# Varying a minibinder against the mosquito salivary protein D7R1

The target is the short form salivary protein D7R1 from Anopheles gambiae.

Target sequence: NTVKKCEKKMPASLKSQLCEIRKYKLLDTPDMDKHMDCVMKALDFVRPDGTGDYHKLIKPLNAIEKDRKHDFNLEKCGGQTQHLPVGKRANAYYKCLVESTSGDAFKKVFDTVELVKAKKLPALSQYSSVVDKLMKKIDDKICN

Starting binder sequence: GPSPEYKQAFAERFLGDDDFANRSIRRMMKDEALLDMIIDIADEDEEFAEAFLKMFAIYQAQQ

The predicted pose of the binder on its target:
């Protein structure tokens, strides 16, 4: 249950866009719904039914930016997307967070947790410049 | 970039000398070239990668 496993089984229509998707390109297609359902569950950002898991994100986000809008953004994005069909929730939640004022912090949390789950960082690691360097190394292999 | 021989010697010392490993972790936070090398070695050497994770976890606990 890592992002890499989700990418390995990614629909063929998305494989040509993998680099852009890893750089947070947003797509509103059924294939992207399926992919982000896998990814967001692997990172524990959504529950098994695709609903956003506030408690997994609020503390990491606040650790990066002390901005009370993280609480608001998590509640808004959870509320907006919980009414969608189960398979569409995770991608919609992801899009909402990326587009919100929490977006920059969310991307840092996303990268950090991806690396922790991939065993490239210790458990409980917080975001640091090491995350950016490790992610650059991974993305260079994928994109070049 | 660093030669394979230099990287091997660095990895061997990192694995065998905890004080050197601790100093290297602290230095990589301020030295981009060292951080790049450590990441390259960890990508190529599974035993080093495990030691890096152990030592980085120790560093983070001290912060």

All structures here are computed rather than measured, so read every effect on binding as a prediction.

## Round 1: F56V

F56V, in the binder's fourth helix, is predicted to be severely damaging. Phe56 lays its ring against the target's Leu121, Pro122 and Val130, a nonpolar patch spanning a loop and a helix. With valine, the complex can no longer be modeled reliably. Valine is short and branches next to the backbone, so it probably reaches the patch poorly and suits the helix less well. The starting sequence remains the working design.

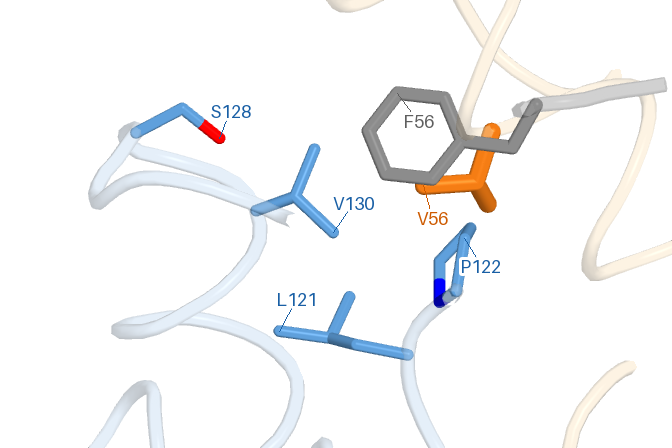
F56V, with the old side chain in gray, the new one in orange, and the target's Leu121, Pro122, Ser128 and Val130 in blue. Dashes in these pictures mark polar contacts in a single prediction; the discussion ignores those that don't recur across predictions.

## Round 2: D40Y

In the third helix, D40Y is predicted to be tolerated, with no clear gain or loss. Asp40 forms a salt bridge with the target's Lys137, whereas tyrosine only grazes that lysine. The binder's Glu32 and Leu53 also stop packing against target Lys133 and Pro122, respectively. This particular charge pair appears dispensable, but tyrosine offers no advantage, so Asp40 stays.

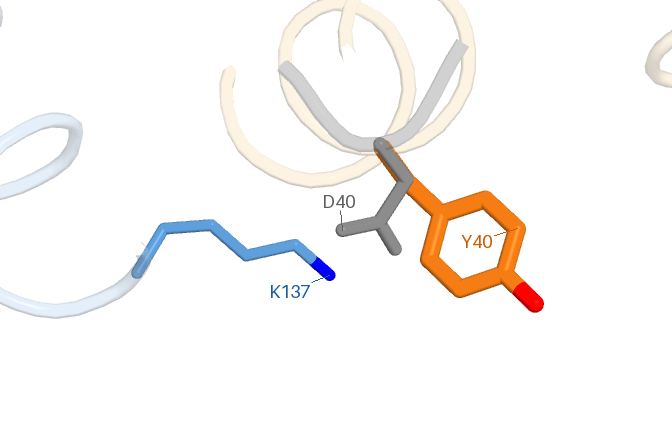
D40Y beside the target's Lys137.

## Round 3: L53T

The calculation strongly disfavors L53T, in the fourth helix. Leu53 covers Leu121 and Pro122 of the target loop, while the smaller, more polar threonine reaches only Pro122. The binder's Phe56 also slips off that proline, and its Ile39 loses target Lys133 and Lys137.

New contacts do not compensate: binder Asp36 packs against target Lys133, and binder Gln60 hydrogen-bonds to the backbone of target Gln126. Leucine's nonpolar bulk seems to help seat both contacting helices, and it is retained.

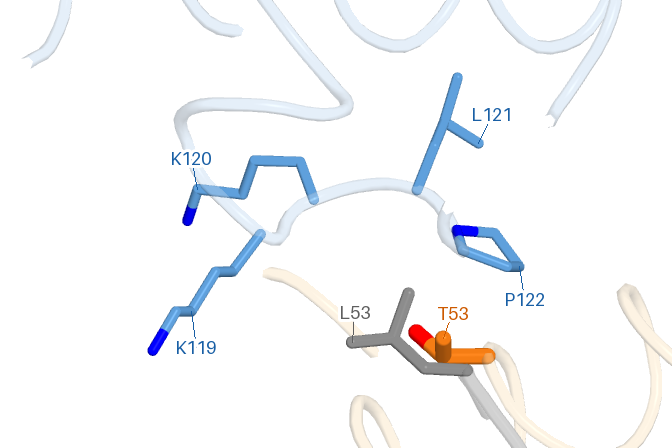
L53T with target loop residues Lys119, Lys120, Leu121 and Pro122.

## Round 4: F56Y

F56Y comes out neutral in the calculation. Tyrosine preserves the ring's packing against target Leu121, Pro122 and Val130, and its hydroxyl adds a hydrogen bond to target Ser128.

Elsewhere, binder Asp43 gains a salt bridge to target Lys120 and cedes its packing against target Lys137 to binder Asp36. The binder's Glu32 and Leu35 lose packing against target Lys133 and Val130, respectively. These gains and losses may roughly cancel, and the working design is unchanged.

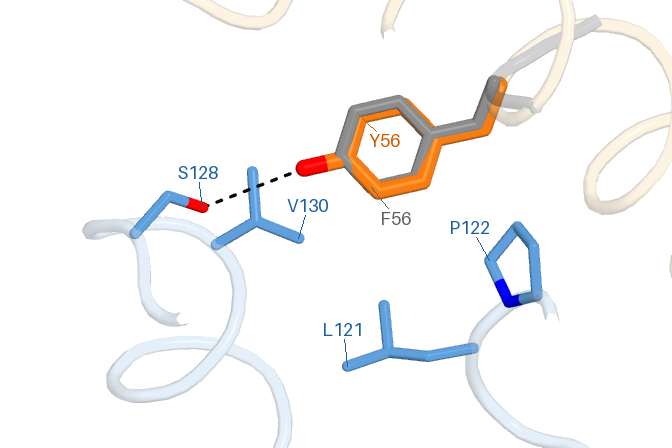
F56Y among the target's Leu121, Pro122, Ser128 and Val130.

## Round 5: M28S

M28S, in the second helix, is slightly favored by the calculation. Met28 only brushes the target's Val130, and serine makes no lasting contact with the target. The binder's Asp43 also loses its packing against target Lys137, so the contacts do not explain the gain. A small polar residue may simply suit the edge of the interface better than a long nonpolar one. Ser28 enters the working design.

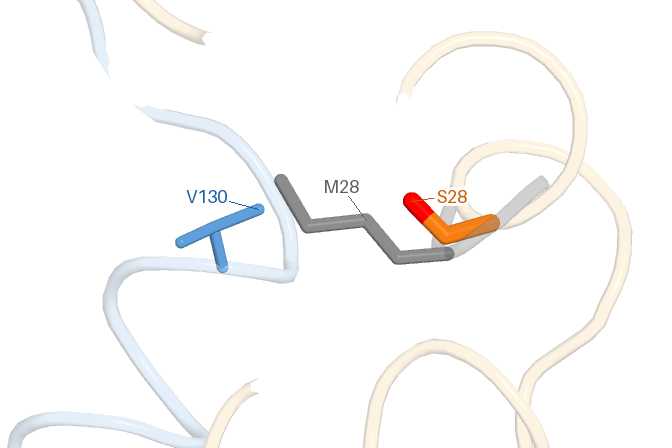
M28S near the target's Val130.

## Round 6: F56Y

Repeated with Ser28 in place, F56Y is disfavored by the calculation. Tyrosine again covers target Leu121, Pro122 and Val130 and hydrogen-bonds to Ser128. This time binder Phe52 replaces binder Met29 against Val130, binder Leu53 loses Pro122, and binder Asp43 regains target Lys137.

Since tyrosine's own contacts match those of round 4, the different result may come from how its neighbors settle. An added hydrogen bond does not guarantee better predicted binding. The mutation is not kept.

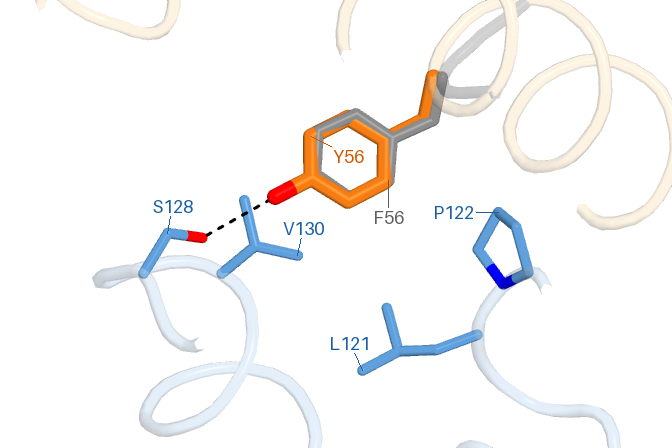
F56Y facing target residues Leu121, Pro122, Ser128 and Val130.

## Round 7: L53D

L53D is predicted to be highly damaging. In the working design, Leu53 rests against Lys120, Leu121 and Pro122 of the target loop, and with aspartate no dependable binding arrangement emerges. The nearby lysine might seem to invite an acid, but a carboxylate is costly to strip of water and cannot replace leucine's nonpolar surface. Together with L53T, this suggests that the site depends on hydrophobic packing. Leu53 stays.

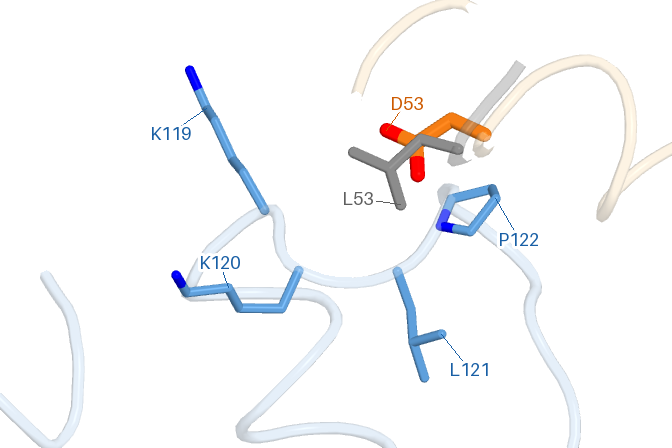
L53D next to the target's Lys119, Lys120, Leu121 and Pro122.

## Round 8: I39L

The calculation disfavors I39L, in the third helix. Both isoleucine and leucine pack against Lys133, Leu134 and Lys137 of the target helix, where the lysines' long carbon stems can offer nonpolar surface. The unchanged partners leave the loss unexplained. The two isomers branch at different carbons, so isoleucine may fit this surface more closely. The working design keeps Ile39.

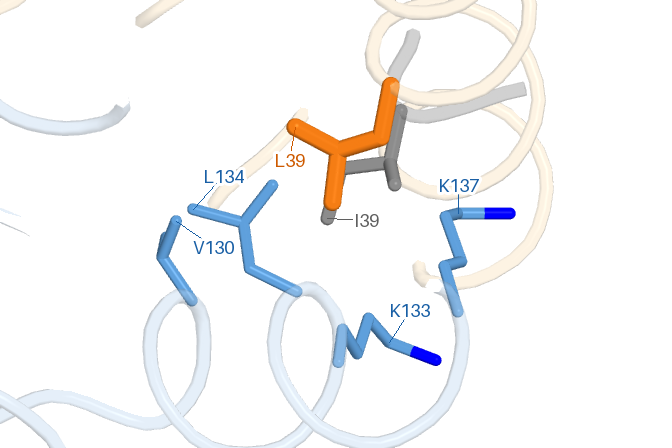
I39L with the target's Val130, Lys133, Leu134 and Lys137.

## Round 9: L35R

Also in the third helix, L35R is heavily disfavored by the calculation. Leu35 sits against the target's Val130 and Lys133, but the arginine variant cannot be placed on the target with any certainty. A likely reason is that arginine is too large for a space that fits leucine, and it also brings positive charge to a lysine-rich helix. The mutation is dropped.

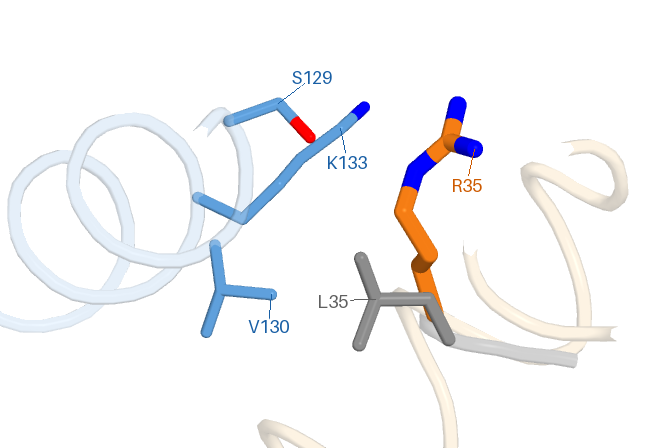
L35R alongside target residues Ser129, Val130 and Lys133.

## Round 10: M55F

M55F, in the fourth helix, is predicted to be advantageous. Neither methionine nor phenylalanine touches the target consistently, so there is no direct contact to credit. A rigid ring in place of a flexible chain might improve packing within the binder and steady the helix that carries Leu53 and Phe56. Phe55 joins Ser28 in the working design.

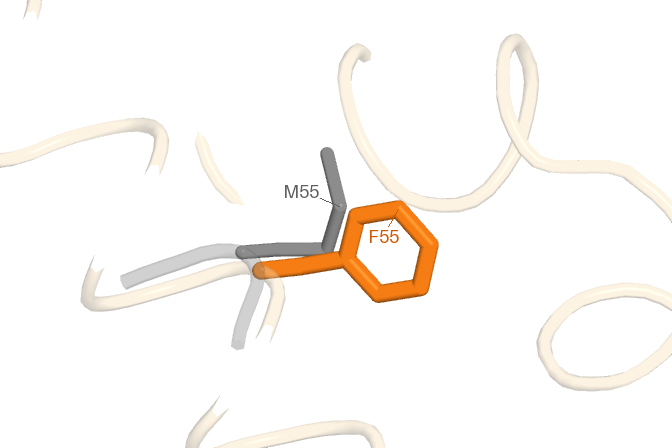
M55F, with no target residue close enough to be drawn.

## Round 11: A42V, D45N, A49H and F56Y

Together, A42V, D45N, A49H and F56Y are predicted to be tolerated, leaving the design about level. Neither alanine has a steady target contact. In their place, Val42 in the third helix lightly touches target Leu134, and His49 in the fourth packs against target Lys120 and hydrogen-bonds to its backbone. Binder loop position 45 stays off the target, while Tyr56 keeps the ring contacts and adds its bond to target Ser128.

The binder's Phe52 takes over from Met29 against target Val130, and its Glu32 and Leu53 lose packing against target Lys133 and Lys120, respectively. The new contacts may merely replace old ones, though individual effects cannot be separated. The set is not adopted.

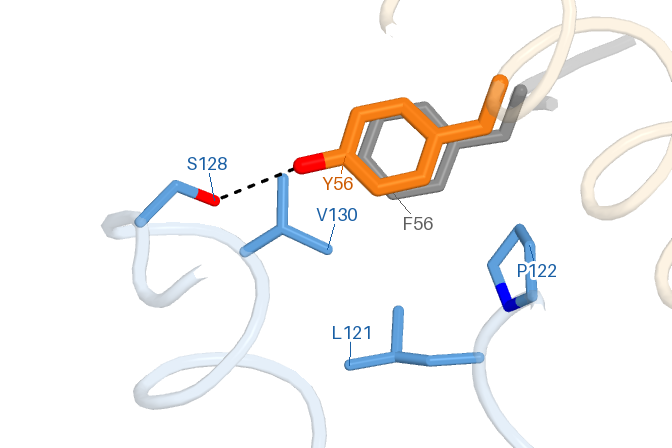
F56Y from this set, with the target's Leu121, Pro122, Ser128 and Val130.

## Round 12: L15F, S28M, L34F and D45N

The combination of L15F, S28M, L34F and D45N is mildly disfavored by the calculation. Binder positions 15 in the first helix, 34 in the third and 45 in a loop have no persistent target contact before or after. Restoring Met28 brings back its glancing touch on target Val130. Undoing round 5 could account for a small loss, but the other mutations may contribute. The working design stands.

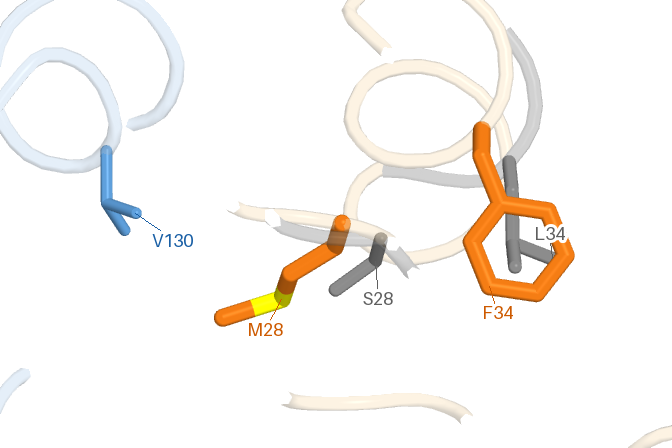
S28M and L34F, shown with the target's Val130.

## Round 13: D43Y, F52W, L53Y and F56L

Introducing D43Y, F52W, L53Y and F56L at once is predicted to be very damaging. Beforehand, Asp43 packs against target Lys137 and forms a salt bridge with target Lys141, and Phe52 skims target Val130. The binder's Leu53 and Phe56 share the target's Leu121 and Pro122, extending to Lys120 and Val130, respectively.

The variant yields no trustworthy model of the complex. Three larger side chains may crowd the interface while a charge pair is lost, but no single mutation can be blamed. All four are discarded.

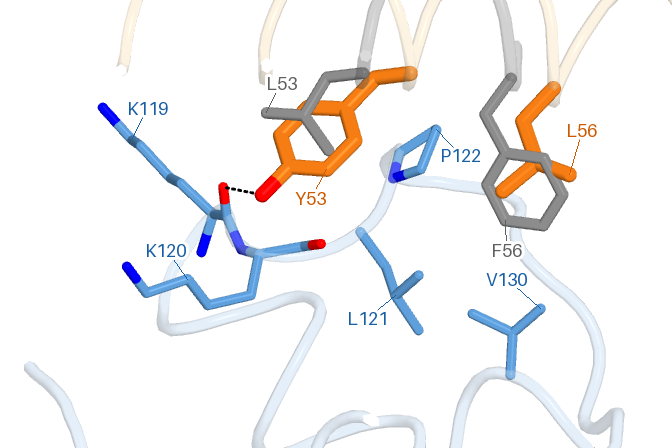
L53Y and F56L with target residues Lys119, Lys120, Leu121, Pro122 and Val130.

## Round 14: L35W

The calculation disfavors L35W by a wide margin. Leucine contacts both Val130 and Lys133 on the target, while tryptophan retains only Val130. Binder Met29 loses that valine, and binder Glu32 loses both its packing and its salt bridge with Lys133.

New salt bridges link the binder's Asp36, Asp40 and Asp43 to the target's Lys137, Lys141 and Lys120, respectively. This pattern suggests that the bulky ring pushes the binder into a shifted position, where new charge pairs cannot make up for a poorer fit. Leu35 is retained.

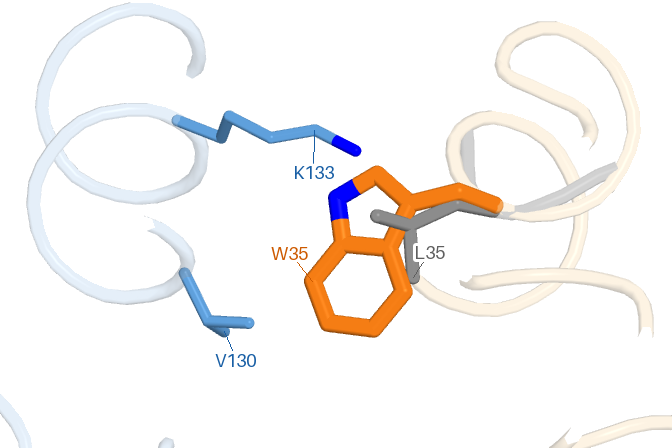
L35W near the target's Val130 and Lys133, with the old binder superimposed on the new pose.

## Round 15: G16A, A42V, E50Q and F56Y

As a group, G16A, A42V, E50Q and F56Y are favored by the calculation. Binder positions 16, in the first helix, and 50, in the fourth, have no stable target contact in either form. Val42 just reaches target Leu134, and Tyr56 adds the hydrogen bond to target Ser128 while preserving the ring's packing. Binder Phe52 settles against target Val130, and binder Glu32 loses its packing against target Lys133.

A42V and F56Y also appear in the neutral round 11, so the difference presumably lies in their companions. Alanine may stabilize the first helix better than glycine, for example, but no variant isolates that effect. All four mutations pass into the working design.

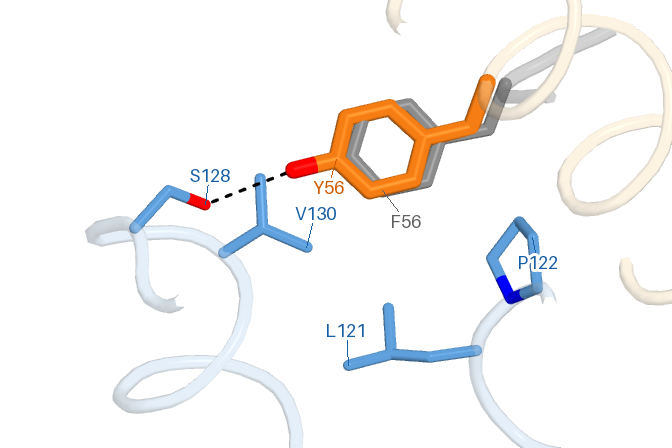
F56Y from this group, beside the target's Leu121, Pro122, Ser128 and Val130.

## Round 16: E12D

E12D, in the first helix, makes essentially no difference to the prediction. The side chain shortens but keeps its charge, and neither version engages the target. Binder Glu32 regains its packing against target Lys133 as binder Phe52 loses target Val130, an exchange that seems to matter little. Glu12 remains in the working design.

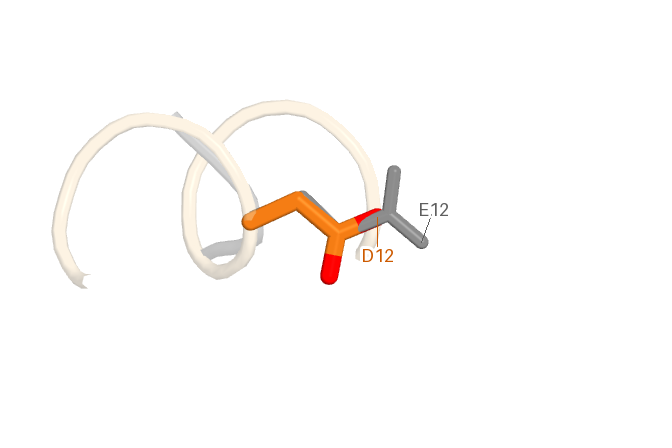
E12D, with no target residue near enough to appear.

## Round 17: Y56L

Y56L is predicted to be tolerated, performing about as well as the working design. Tyrosine contacts target Leu121, Pro122 and Val130 and hydrogen-bonds to Ser128, whereas leucine keeps only Pro122. The contacts do not explain why this costs so little.

An aromatic ring appears optional, at least in this background. Leucine is longer than the valine of round 1 and better suited to a helix, which may distinguish them, although the surrounding sequence also differs. With no gain from the change, Tyr56 stays.

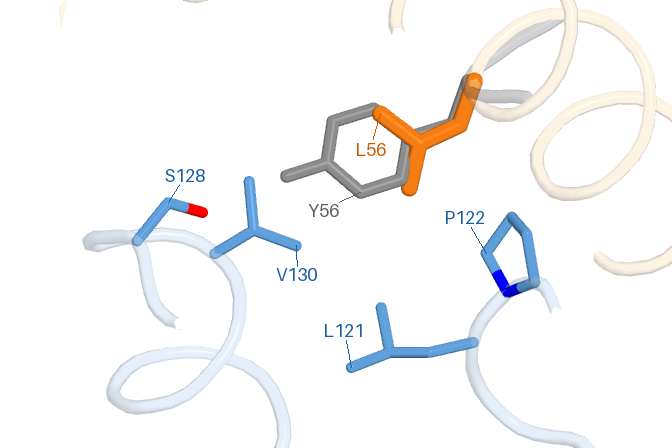
Y56L with target residues Leu121, Pro122, Ser128 and Val130.

## Round 18: L34F

On its own, L34F is predicted to be damaging. Neither residue makes a sustained contact with the target, so the cause is probably indirect. A larger ring may disturb the packing of the binder's third helix, right beside Leu35. The mutation may likewise have contributed to the slight loss in round 12, and it is not carried forward.

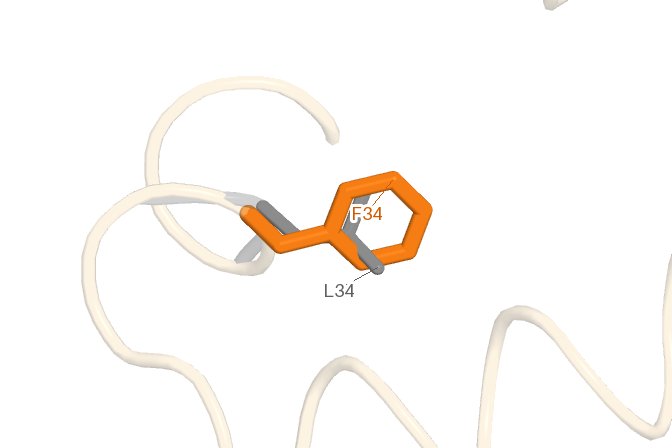
L34F, with no target residue within drawing range.

## The final design and what the target wants

The best design overall is the working design from round 15, which carries G16A, M28S, A42V, E50Q, M55F and F56Y. The calculation strongly favors it over the start, and its interface is modeled with confidence.

Final binder sequence: GPSPEYKQAFAERFLADDDFANRSIRRSMKDEALLDMIIDIVDEDEEFAQAFLKFYAIYQAQQ

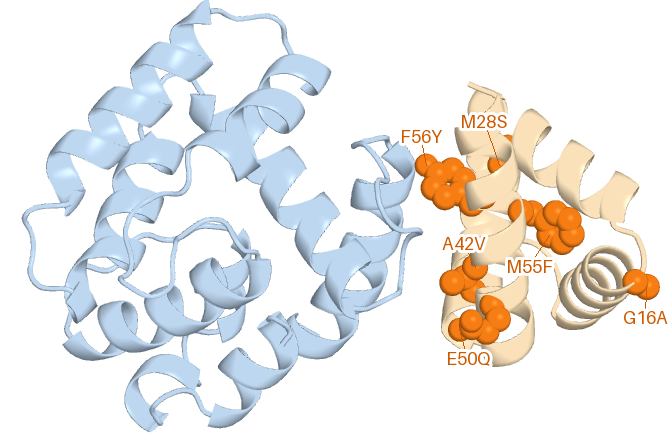
The whole final complex, with the target in pale blue, the binder in pale orange and the side chains that differ from the start as orange spheres.

The predictions favor a closely fitted nonpolar center. On the binder's third helix, this means leucine at 35 against target Val130 and Lys133, and isoleucine at 39 against target Lys133, Leu134 and Lys137. On the fourth, it means leucine at 53 against the target loop from Lys120 to Pro122. Binder position 56 accepts phenylalanine, tyrosine or leucine, depending on the background, and tyrosine's bond to target Ser128 brings no predicted advantage by itself.

Around this center, the binder's Met29 and Phe52 rest on target Val130, its Ala57 meets target Pro122, and its Gln60 hydrogen-bonds to target Ser125. Acidic binder residues complement the target's lysines: Glu32 and Asp36 pair with Lys133, Asp40 with Lys137, and Asp43 with Lys141, although Asp40 appears replaceable. Outside the main contacts, the predictions favor phenylalanine at 55 and, slightly, serine at 28.

The calculation argues against small polar or acidic residues at binder position 53, arginine or tryptophan at 35, valine at 56, leucine at 39 and phenylalanine at 34. Above all, it favors preserving the fit of the nonpolar center, whose disruption is not offset in these models by new hydrogen bonds or salt bridges.